The target is the biofilm development protein YmgB/AriR from Enterobacterales.

Target sequence: MDKISITSKILNIYNKEQHPTEIEIISLISALGNIKNDAAVEIILKTYEQSNKTSGIRIATITALSHCCD

Starting antibody Fv, numbered sequentially along each chain: VH: QVQLEQSGAEVKKPGSSVKVSCKASGPNSGSPLVSWVRQAPGQGLEWMGRIIGLIGITNYAQKFQGRVTFTADKSTATSYMELRSLKSEDTAVYYCARYLFDYGSGLKQVWGLGTTVTVSS VL: DIVMTQSPLSLPVIPGEPASISCRSSQSLVSSNGVNYLDWYLQKPGQSPQLLIYLASNRASGVPDRFSGSGSGTDFTLTISRVEAEDVGVYYCLQTYNNPNRTFGGGTKLEIK

This is the structural model for those sequences.
């Protein structure tokens, strides 16, 4: 079974010309939080600092950090 | 271009403490995730732990639990590692590292040049 | 603690030839989400370590595509498709499955024949 790394899919979605919806961003952040890895944490932190202009995304980043890092 | 500047070499006596600083310079200083790794002379790498500055959460390798403290000061973009009750076995080069993520270029790490700590009587 | 065993300890290579470095863990590094918690680092002579591969197969930004990581579970391989002189140094794997007790392998020294 040729399974491309879920991590690669998640980590690269923001690198494309794609413009994900708020719901898609929230889902990706949740998946990153479940990876529990410093690479994923850095992406969550970046999203908190730069791309989160709505309360939904901000809440999602904080929730993901609490899941991955307590 | 983020760079990590570490404090200078230190010579310490057994039983004392050392505090190594790691200052970020450059445009993306934020509230970083900072990792600490050490390397004894002629030996491999040893992971000590990491701190997530935004939420103040630390994880220390079990070997160092109770002897090490990581802190971060956002106003100066500086992270610190304090190792207490030093032993000769703590003689090593101590590195700080942080992840950087950019949506265009992806994920990488930046490393300090290391701080040599020598513990001798 | 998860013990990480690298082989070979030393790997002399002719420039232009491929090289493979093995890393084996004492227990599985794959979680139920399918992620393998294994990173690869290079420390060039006299330099700080640098991240090459994270989560088994993802190249860090700026790492040449001649570097690739593969494997799952307990057996992992770093492959260099064509070794260049600048690739000399010590290669380390790091398991990040057991957080906070992450452990490096003992290192593999890659050197030019």
């Amino acid at each position: 079974m040729d399974k491309i790394s879920i991590t690669s899919k998640i980590l690269n979605i923001y690198n494309k010309e794609q413009h994900p919806t708020e719901i898609e961003i929230i889902s990706l952040i949740s998946a990153l939080g479940n990876i529990k890895n410093d690479a994923a944490v850095e992406i969550i932190l970046k999203t908190y600092e730069q791309s989160n202009k709505t309360s939904g995304i901000r809440i999602a980043t904080i929730t993901a950090l609490s899941h991955c890092c307590d | 271009q983020v760079q990590l500047e570490q404090s200078g070499a230190e010579v310490k006596k057994p039983g004392s403490s050392v505090k190594v600083s790691c200052k970020a310079s450059g445009p993306n200083s934020g509230s970083p995730l900072v990792s600490w790794v050490r390397q004894a002379p002629g030996q491999g790498l040893e992971w000590m732990g990491r701190i997530i500055g935004l939420i103040g959460i630390t994880n220390y390798a079990q070997k160092f639990q109770g002897r090490v403290t990581f802190t971060a000061d956002k106003s100066t973009a500086t992270s610190y590692m304090e190792l207490r009750s030093l032993k000769s076995e703590d003689t090593a080069v101590y590195y700080c590292a942080r992840y950087l993520f950019d949506y265009g270029s992806g994920l990488k790490q930046v490393w300090g040049l290391g701080t040599t700590v020598t513990v001798s009587s | 603690d998860i013990v990480m065993t690298q082989s070979p300890l030393s790997l002399p290579v002719i420039p232009g030839e491929p090289a493979s470095i093995s890393c084996r863990s004492s227990q599985s590094l794959v979680s139920s989400n399918g992620v393998n918690y294994l990173d690869w680092y290079l420390q060039k002579p006299g330099q700080s370590p640098q991240l090459l591969i994270y989560l088994a197969s993802n190249r860090a930004s700026g790492v040449p595509d001649r570097f690739s990581g593969s494997g799952s579970g307990t057996d992992f391989t770093l492959t260099i498709s064509r070794v260049e002189a600048e690739d000399v140094g010590v290669y380390y794997c790091l398991q990040t499955y057991n957080n906070p007790n992450r452990t490096f392998g003992g290192g593999t020294k890659l050197e030019i024949k």

Every structure and binding outcome here came from computation, and none was measured.

## Mutant 1

VH L100D+Y103F with VL V35Y was predicted to improve binding. VH F103 gave up the tyrosine's hydrogen bond to target T47, but kept Y14 and K46 and reached Q50. VL V35 had only grazed target T7, whereas the larger tyrosine lay against K3, I6 and I35. VH D100 made no lasting contact. The added packing may explain the gain, though no mutation was tested alone. This became the incumbent, the design to beat.

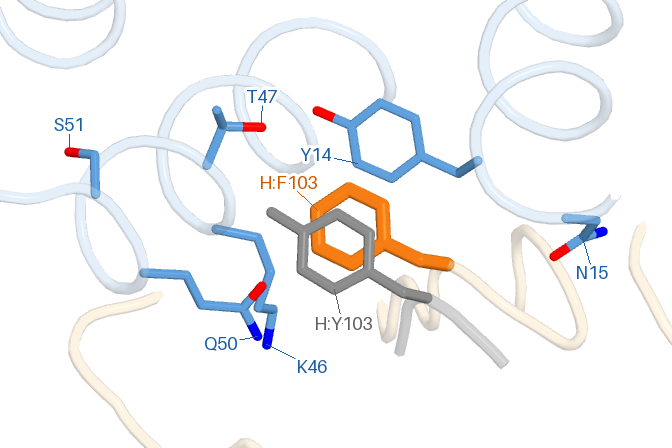
VH Y103F near target Y14, K46, T47 and Q50, with the old side chain gray, the new one orange and target residues blue. Throughout, dashed lines are the polar contacts of just the one model drawn; the text follows the consensus of the predictions, so the two can differ.

## Mutant 2

VH N28D+F103Y+G104N with VL L55W was predicted to impair binding severely. Of the replaced residues, only VH F103 had made substantial contact, with target Y14, K46 and Q50. The mutant could not be placed reliably on the target, so the cause stayed unknown.

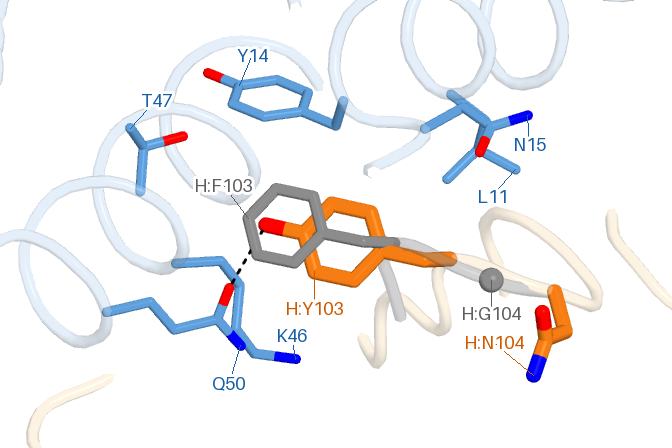
VH F103Y+G104N near target Y14, N15, K46 and Q50.

## Mutant 3

Predicted binding was impaired by VH N28Y+Y99D+L107M, despite new contacts. VH Y28 hydrogen-bonded to the target backbone at L45 and K46, and VH M107 reached I43. VH D99 kept the tyrosine's neighbors and bonded to the backbone of target A39, but it put a negative charge beside D38 and E42. Losing the ring in that acidic setting may have outweighed the gains.

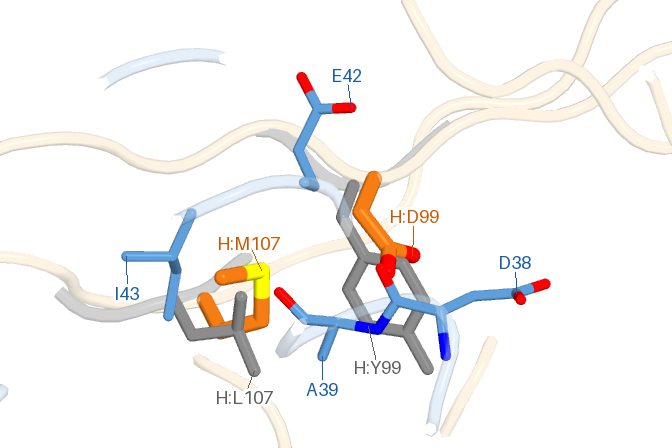
VH Y99D+L107M near target D38, A39, E42 and I43.

## Mutant 4

With VH L54Y+Y99W and VL Y35D+Y54R, the prediction was badly impaired binding. VH L54 had rested on target L45 and Y48, VH Y99 on D38, A39 and E42, and VL Y35 on K3, I6 and I35. No trustworthy complex emerged to show which replacement mattered.

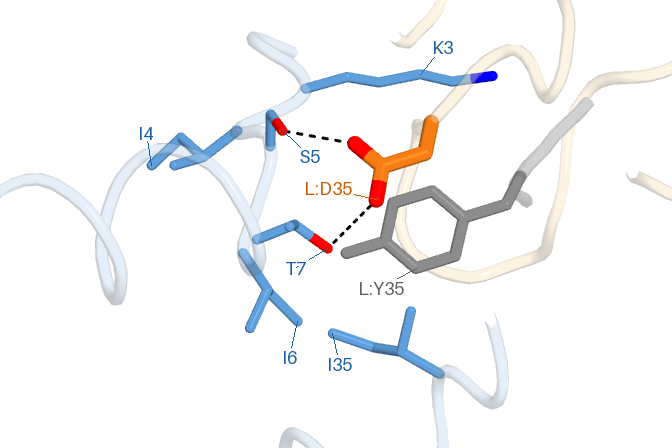
VL Y35D near target K3, I6 and I35.

## Mutant 5

VH L33Q+V34I+I57G with VL Y97L improved predicted binding and became the incumbent. VH Q33 kept the leucine's packing on target D38 and V41, while hydrogen-bonding to E42 and the D38 backbone. An amide plausibly suited this partly acidic surface better than a hydrocarbon.

VH G57 surrendered most of its contact with target C69, but VH I52 gained V41 and L65, and VH R50 bonded to the C68 backbone. Neither VH I34 nor VL L97 steadily touched the target. The credit belonged to the set.

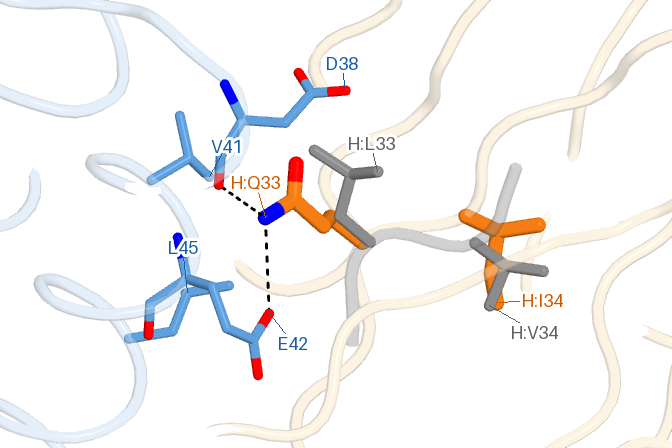
VH L33Q+V34I near target D38, V41, E42 and L45.

## Mutant 6

VH I52V alone was predicted to impair binding. Isoleucine had spanned target V41, L65 and C69. Valine, one carbon smaller, kept C69 and picked up L45 but lost V41 and L65. The hydrogen bonds from VH R50 and N59 to the target backbone at C68 and C69 also disappeared. This suggested that a close hydrophobic fit here supported the neighboring polar contacts.

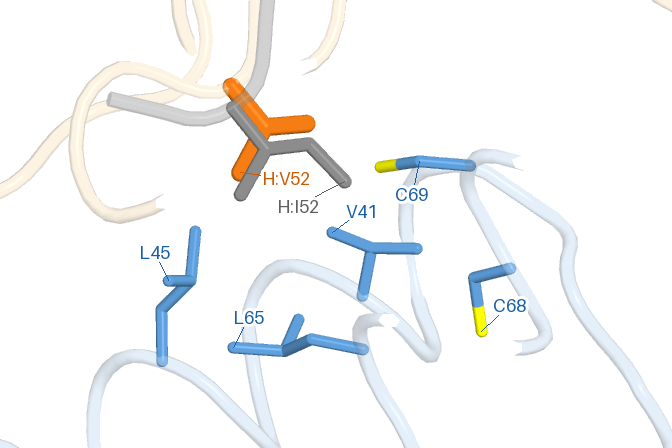
VH I52V near target V41, L45, L65 and C69.

## Mutant 7

A large predicted impairment of binding followed VH I52Y+T58W+N59I+F101L. VH Y52 lost target L65, and VH I59 lost the asparagine's bond to the C69 backbone. VH W58 merely brushed target D70, while VH L101 traded I10 for E42. VH Q33 and R50 lost contacts too. A poorer fit at VH 52 was again a plausible contributor, though not an isolated one.

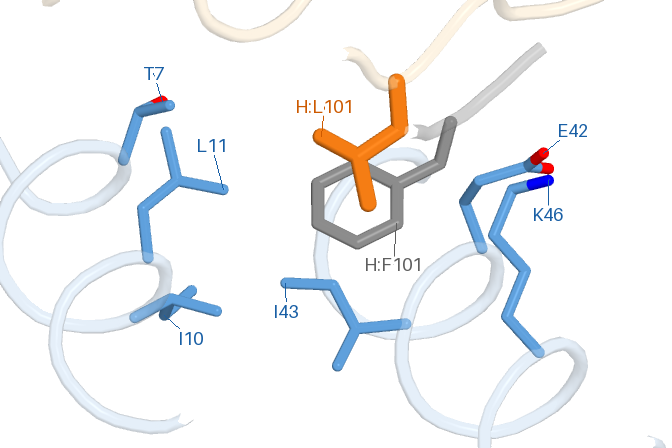
VH F101L near target I10, E42, I43 and K46.

## Mutant 8

VH L107F left predicted binding essentially unchanged. The ring kept the leucine's contacts with target A39 and E42 and added D38, while VL Y37 slipped off target N37. There seemed to be room for extra bulk but no reward, and the incumbent stayed.

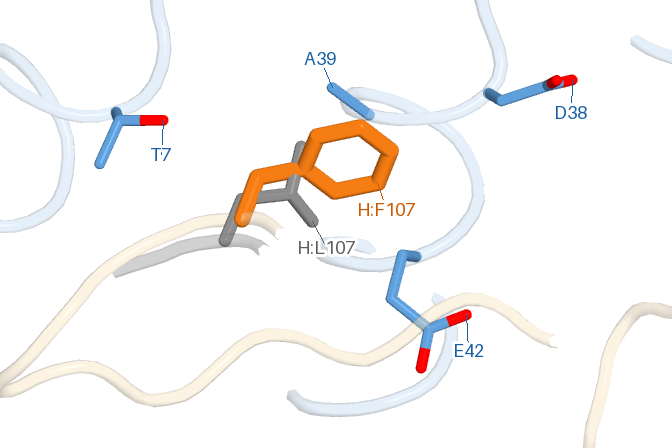
VH L107F near target D38, A39 and E42.

## Mutant 9

VH Q33H+R50H+I52S+N59W was expected to impair binding greatly. It replaced the residues that hydrogen-bonded to target E42, formed a salt bridge with D38, covered V41 and L65, and held the backbone at C68 and C69. Disturbing so much at once was probably too costly, but there was no dependable structure to confirm this.

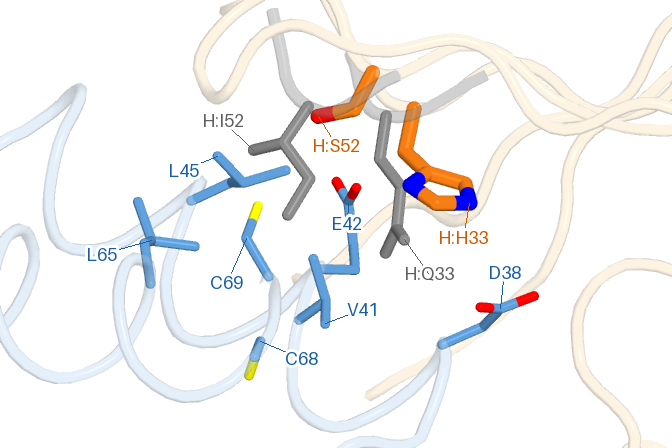
VH Q33H+I52S near target D38, V41, E42, L65 and C69.

## Mutant 10

For VH F101Q, predicted binding held about level. Phenylalanine had leaned on target I10, I43 and K46. Glutamine instead hydrogen-bonded to E42 and, through its backbone, to K46, while VH F103 picked up target E42 and I43 but lost Q50. Polar contacts and shifted packing apparently made up for the missing ring. The incumbent kept phenylalanine.

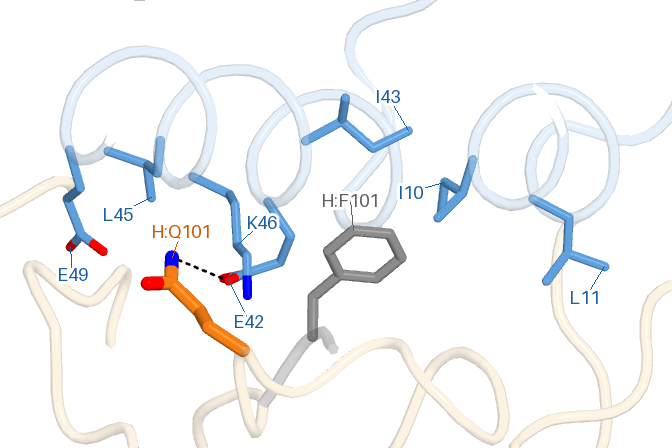
VH F101Q near target I10, E42, I43 and K46.

## Mutant 11

VH R98Y+Y99R with VL R102P sharply impaired predicted binding. Proline could not make the salt bridge that VL R102 had formed with target D38, and the VH Y99 ring over D38 and E42 was gone too. Either loss may have mattered, but the binding geometry was too uncertain to say.

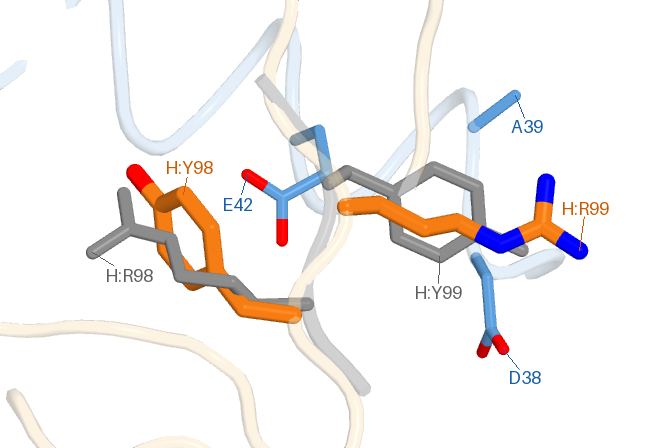
VH R98Y+Y99R near target D38, A39 and E42.

## Mutant 12

The computed effect of VH G57Y+F103S+G104L with VL Y35I was to impair binding heavily. VH F103 had covered target I10, Y14, K46 and Q50, whereas serine only skimmed the surface near Y14. VH Y57 met target C69, VH L104 met K16, and VL I35 kept the contact with target I35. However, VH R50 and N59 lost their bonds to the target backbone, and VH I52 lost L65, so the damage appeared widespread.

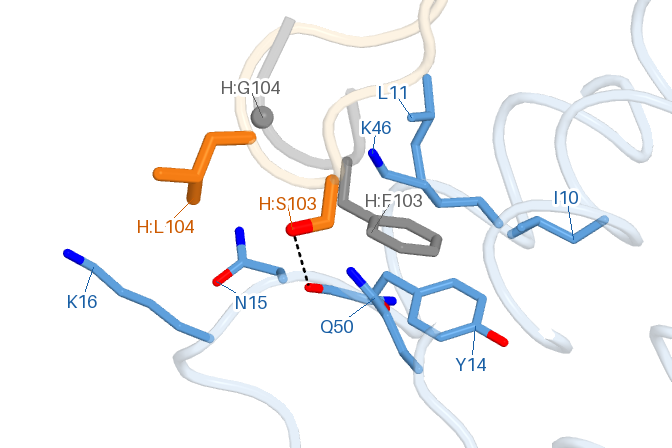
VH F103S+G104L near target I10, Y14, K16, K46 and Q50.

## Mutant 13

VH N59Y+F103Q with VL Y37S also carried a prediction of strongly impaired binding. VH Y59 added contacts along target C68 to D70, but VH Q103 retained little of the ring's packing around Y14. VL S37 lost the tyrosine's hydrogen bond to the target I35 backbone and most of its contact with I35 and N37. Removing those aromatic side chains probably cost more than the new one supplied.

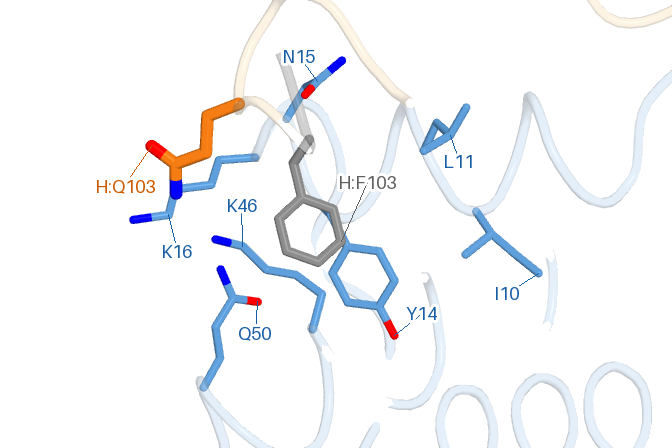
VH F103Q near target Y14, N15, K46 and Q50.

## Mutant 14

VL P100N was predicted to improve binding, making it the incumbent. The proline had made no steady contact, and asparagine only brushed target D70. Next door, however, VL N99 gained a hydrogen bond to the target K36 backbone. The benefit was probably indirect: proline restricts a backbone, and replacing it may have let CDR-L3 settle into a better position.

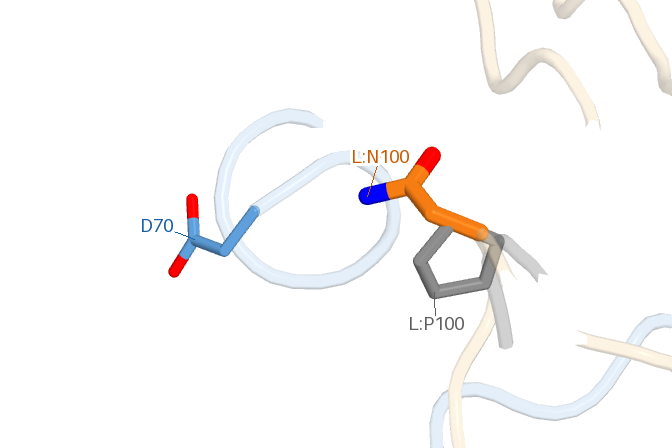
VL P100N near target D70.

## Mutant 15

VH L54I+N59D+Y99M+D100E impaired binding in the prediction. VH I54 kept target L45, Y48 and L65, VH M99 kept D38 and E42 and added A39, and VH E100 remained marginal. VH D59 bonded to the target backbone at D70 instead of C69, bringing acidic residues together, and VL N33 lost its bond to target N34. Repulsion may have contributed, but the contacts gave no clear explanation.

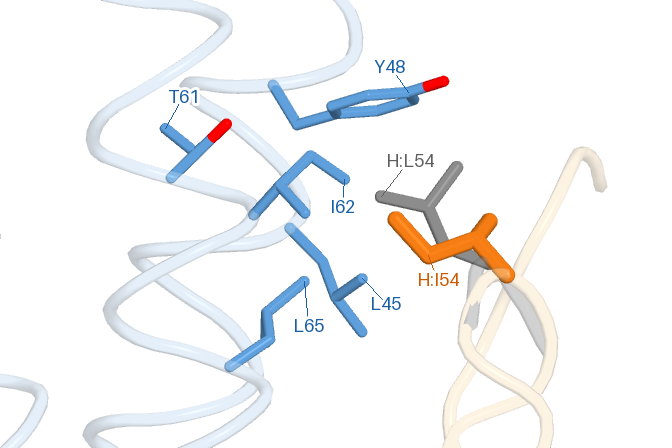
VH L54I near target L45, Y48 and L65.

## Mutant 16

VH S29G+N59Y+F103M with VL Y35F was predicted to impair binding substantially. VH M103 held target Y14 but lost K46 and Q50. VL F35 packed more widely, yet lacked the hydroxyl for bonding to the target K3 backbone. VH Y59 kept the bond to target C69, and VH G29 stayed out of contact, while VH I52 lost target V41 and L65. The result again pointed toward a ring at VH 103, without isolating it.

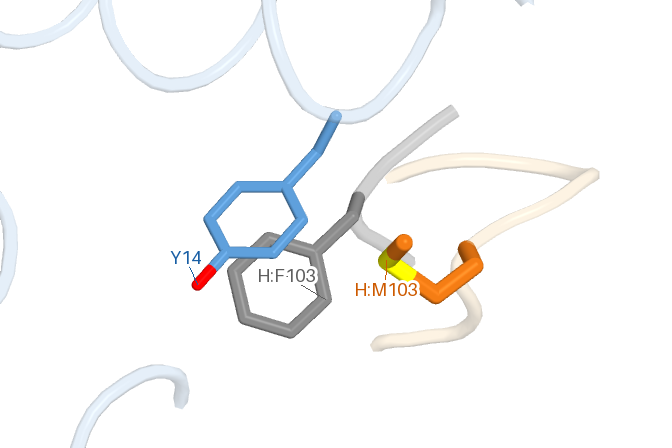
VH F103M near target Y14, with the old binder laid onto the new pose.

## The resulting design

Mutant 14 was the best overall, carrying VH L33Q+V34I+I57G+L100D+Y103F and VL V35Y+Y97L+P100N. Its predicted binding was greatly improved over the start, with moderate confidence in the modelled interface.

Final sequence: VH: QVQLEQSGAEVKKPGSSVKVSCKASGPNSGSPQISWVRQAPGQGLEWMGRIIGLIGGTNYAQKFQGRVTFTADKSTATSYMELRSLKSEDTAVYYCARYDFDFGSGLKQVWGLGTTVTVSS VL: DIVMTQSPLSLPVIPGEPASISCRSSQSLVSSNGYNYLDWYLQKPGQSPQLLIYLASNRASGVPDRFSGSGSGTDFTLTISRVEAEDVGVYYCLQTLNNNNRTFGGGTKLEIK

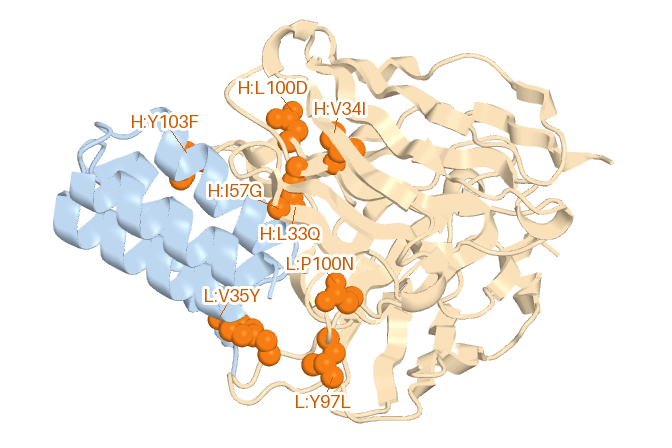
The final complex, with the target pale blue, the binder pale orange and side chains that differ from the start as orange spheres.

## What the target favored

The predictions favored hydrophobic cover from VH I52, L54 and I55 over target V41, L45, Y48, L65 and C69. Isoleucine at VH 52 had the most direct support. Around acidic target D38 and E42, they favored salt bridges from VH R50 and VL R102, an amide at VH 33 and tyrosine at VH 99.

On the flanks, they favored phenylalanine at VH 103 against target Y14, K46 and Q50, and tyrosines at VL 35 and 37 against target K3, I35 and N37. VH N59 and VL N99 added hydrogen bonds to the target backbone, the latter helped by asparagine in place of proline at VL 100. VH 101 tolerated glutamine, and VH 107 phenylalanine.

The predictions argued against shrinking VH I52. More tentatively, since these mutations came in groups, they discouraged removing the rings at VH 99, VH 103 and VL 35 or 37, giving up either arginine at target D38, and placing acids beside the target's own.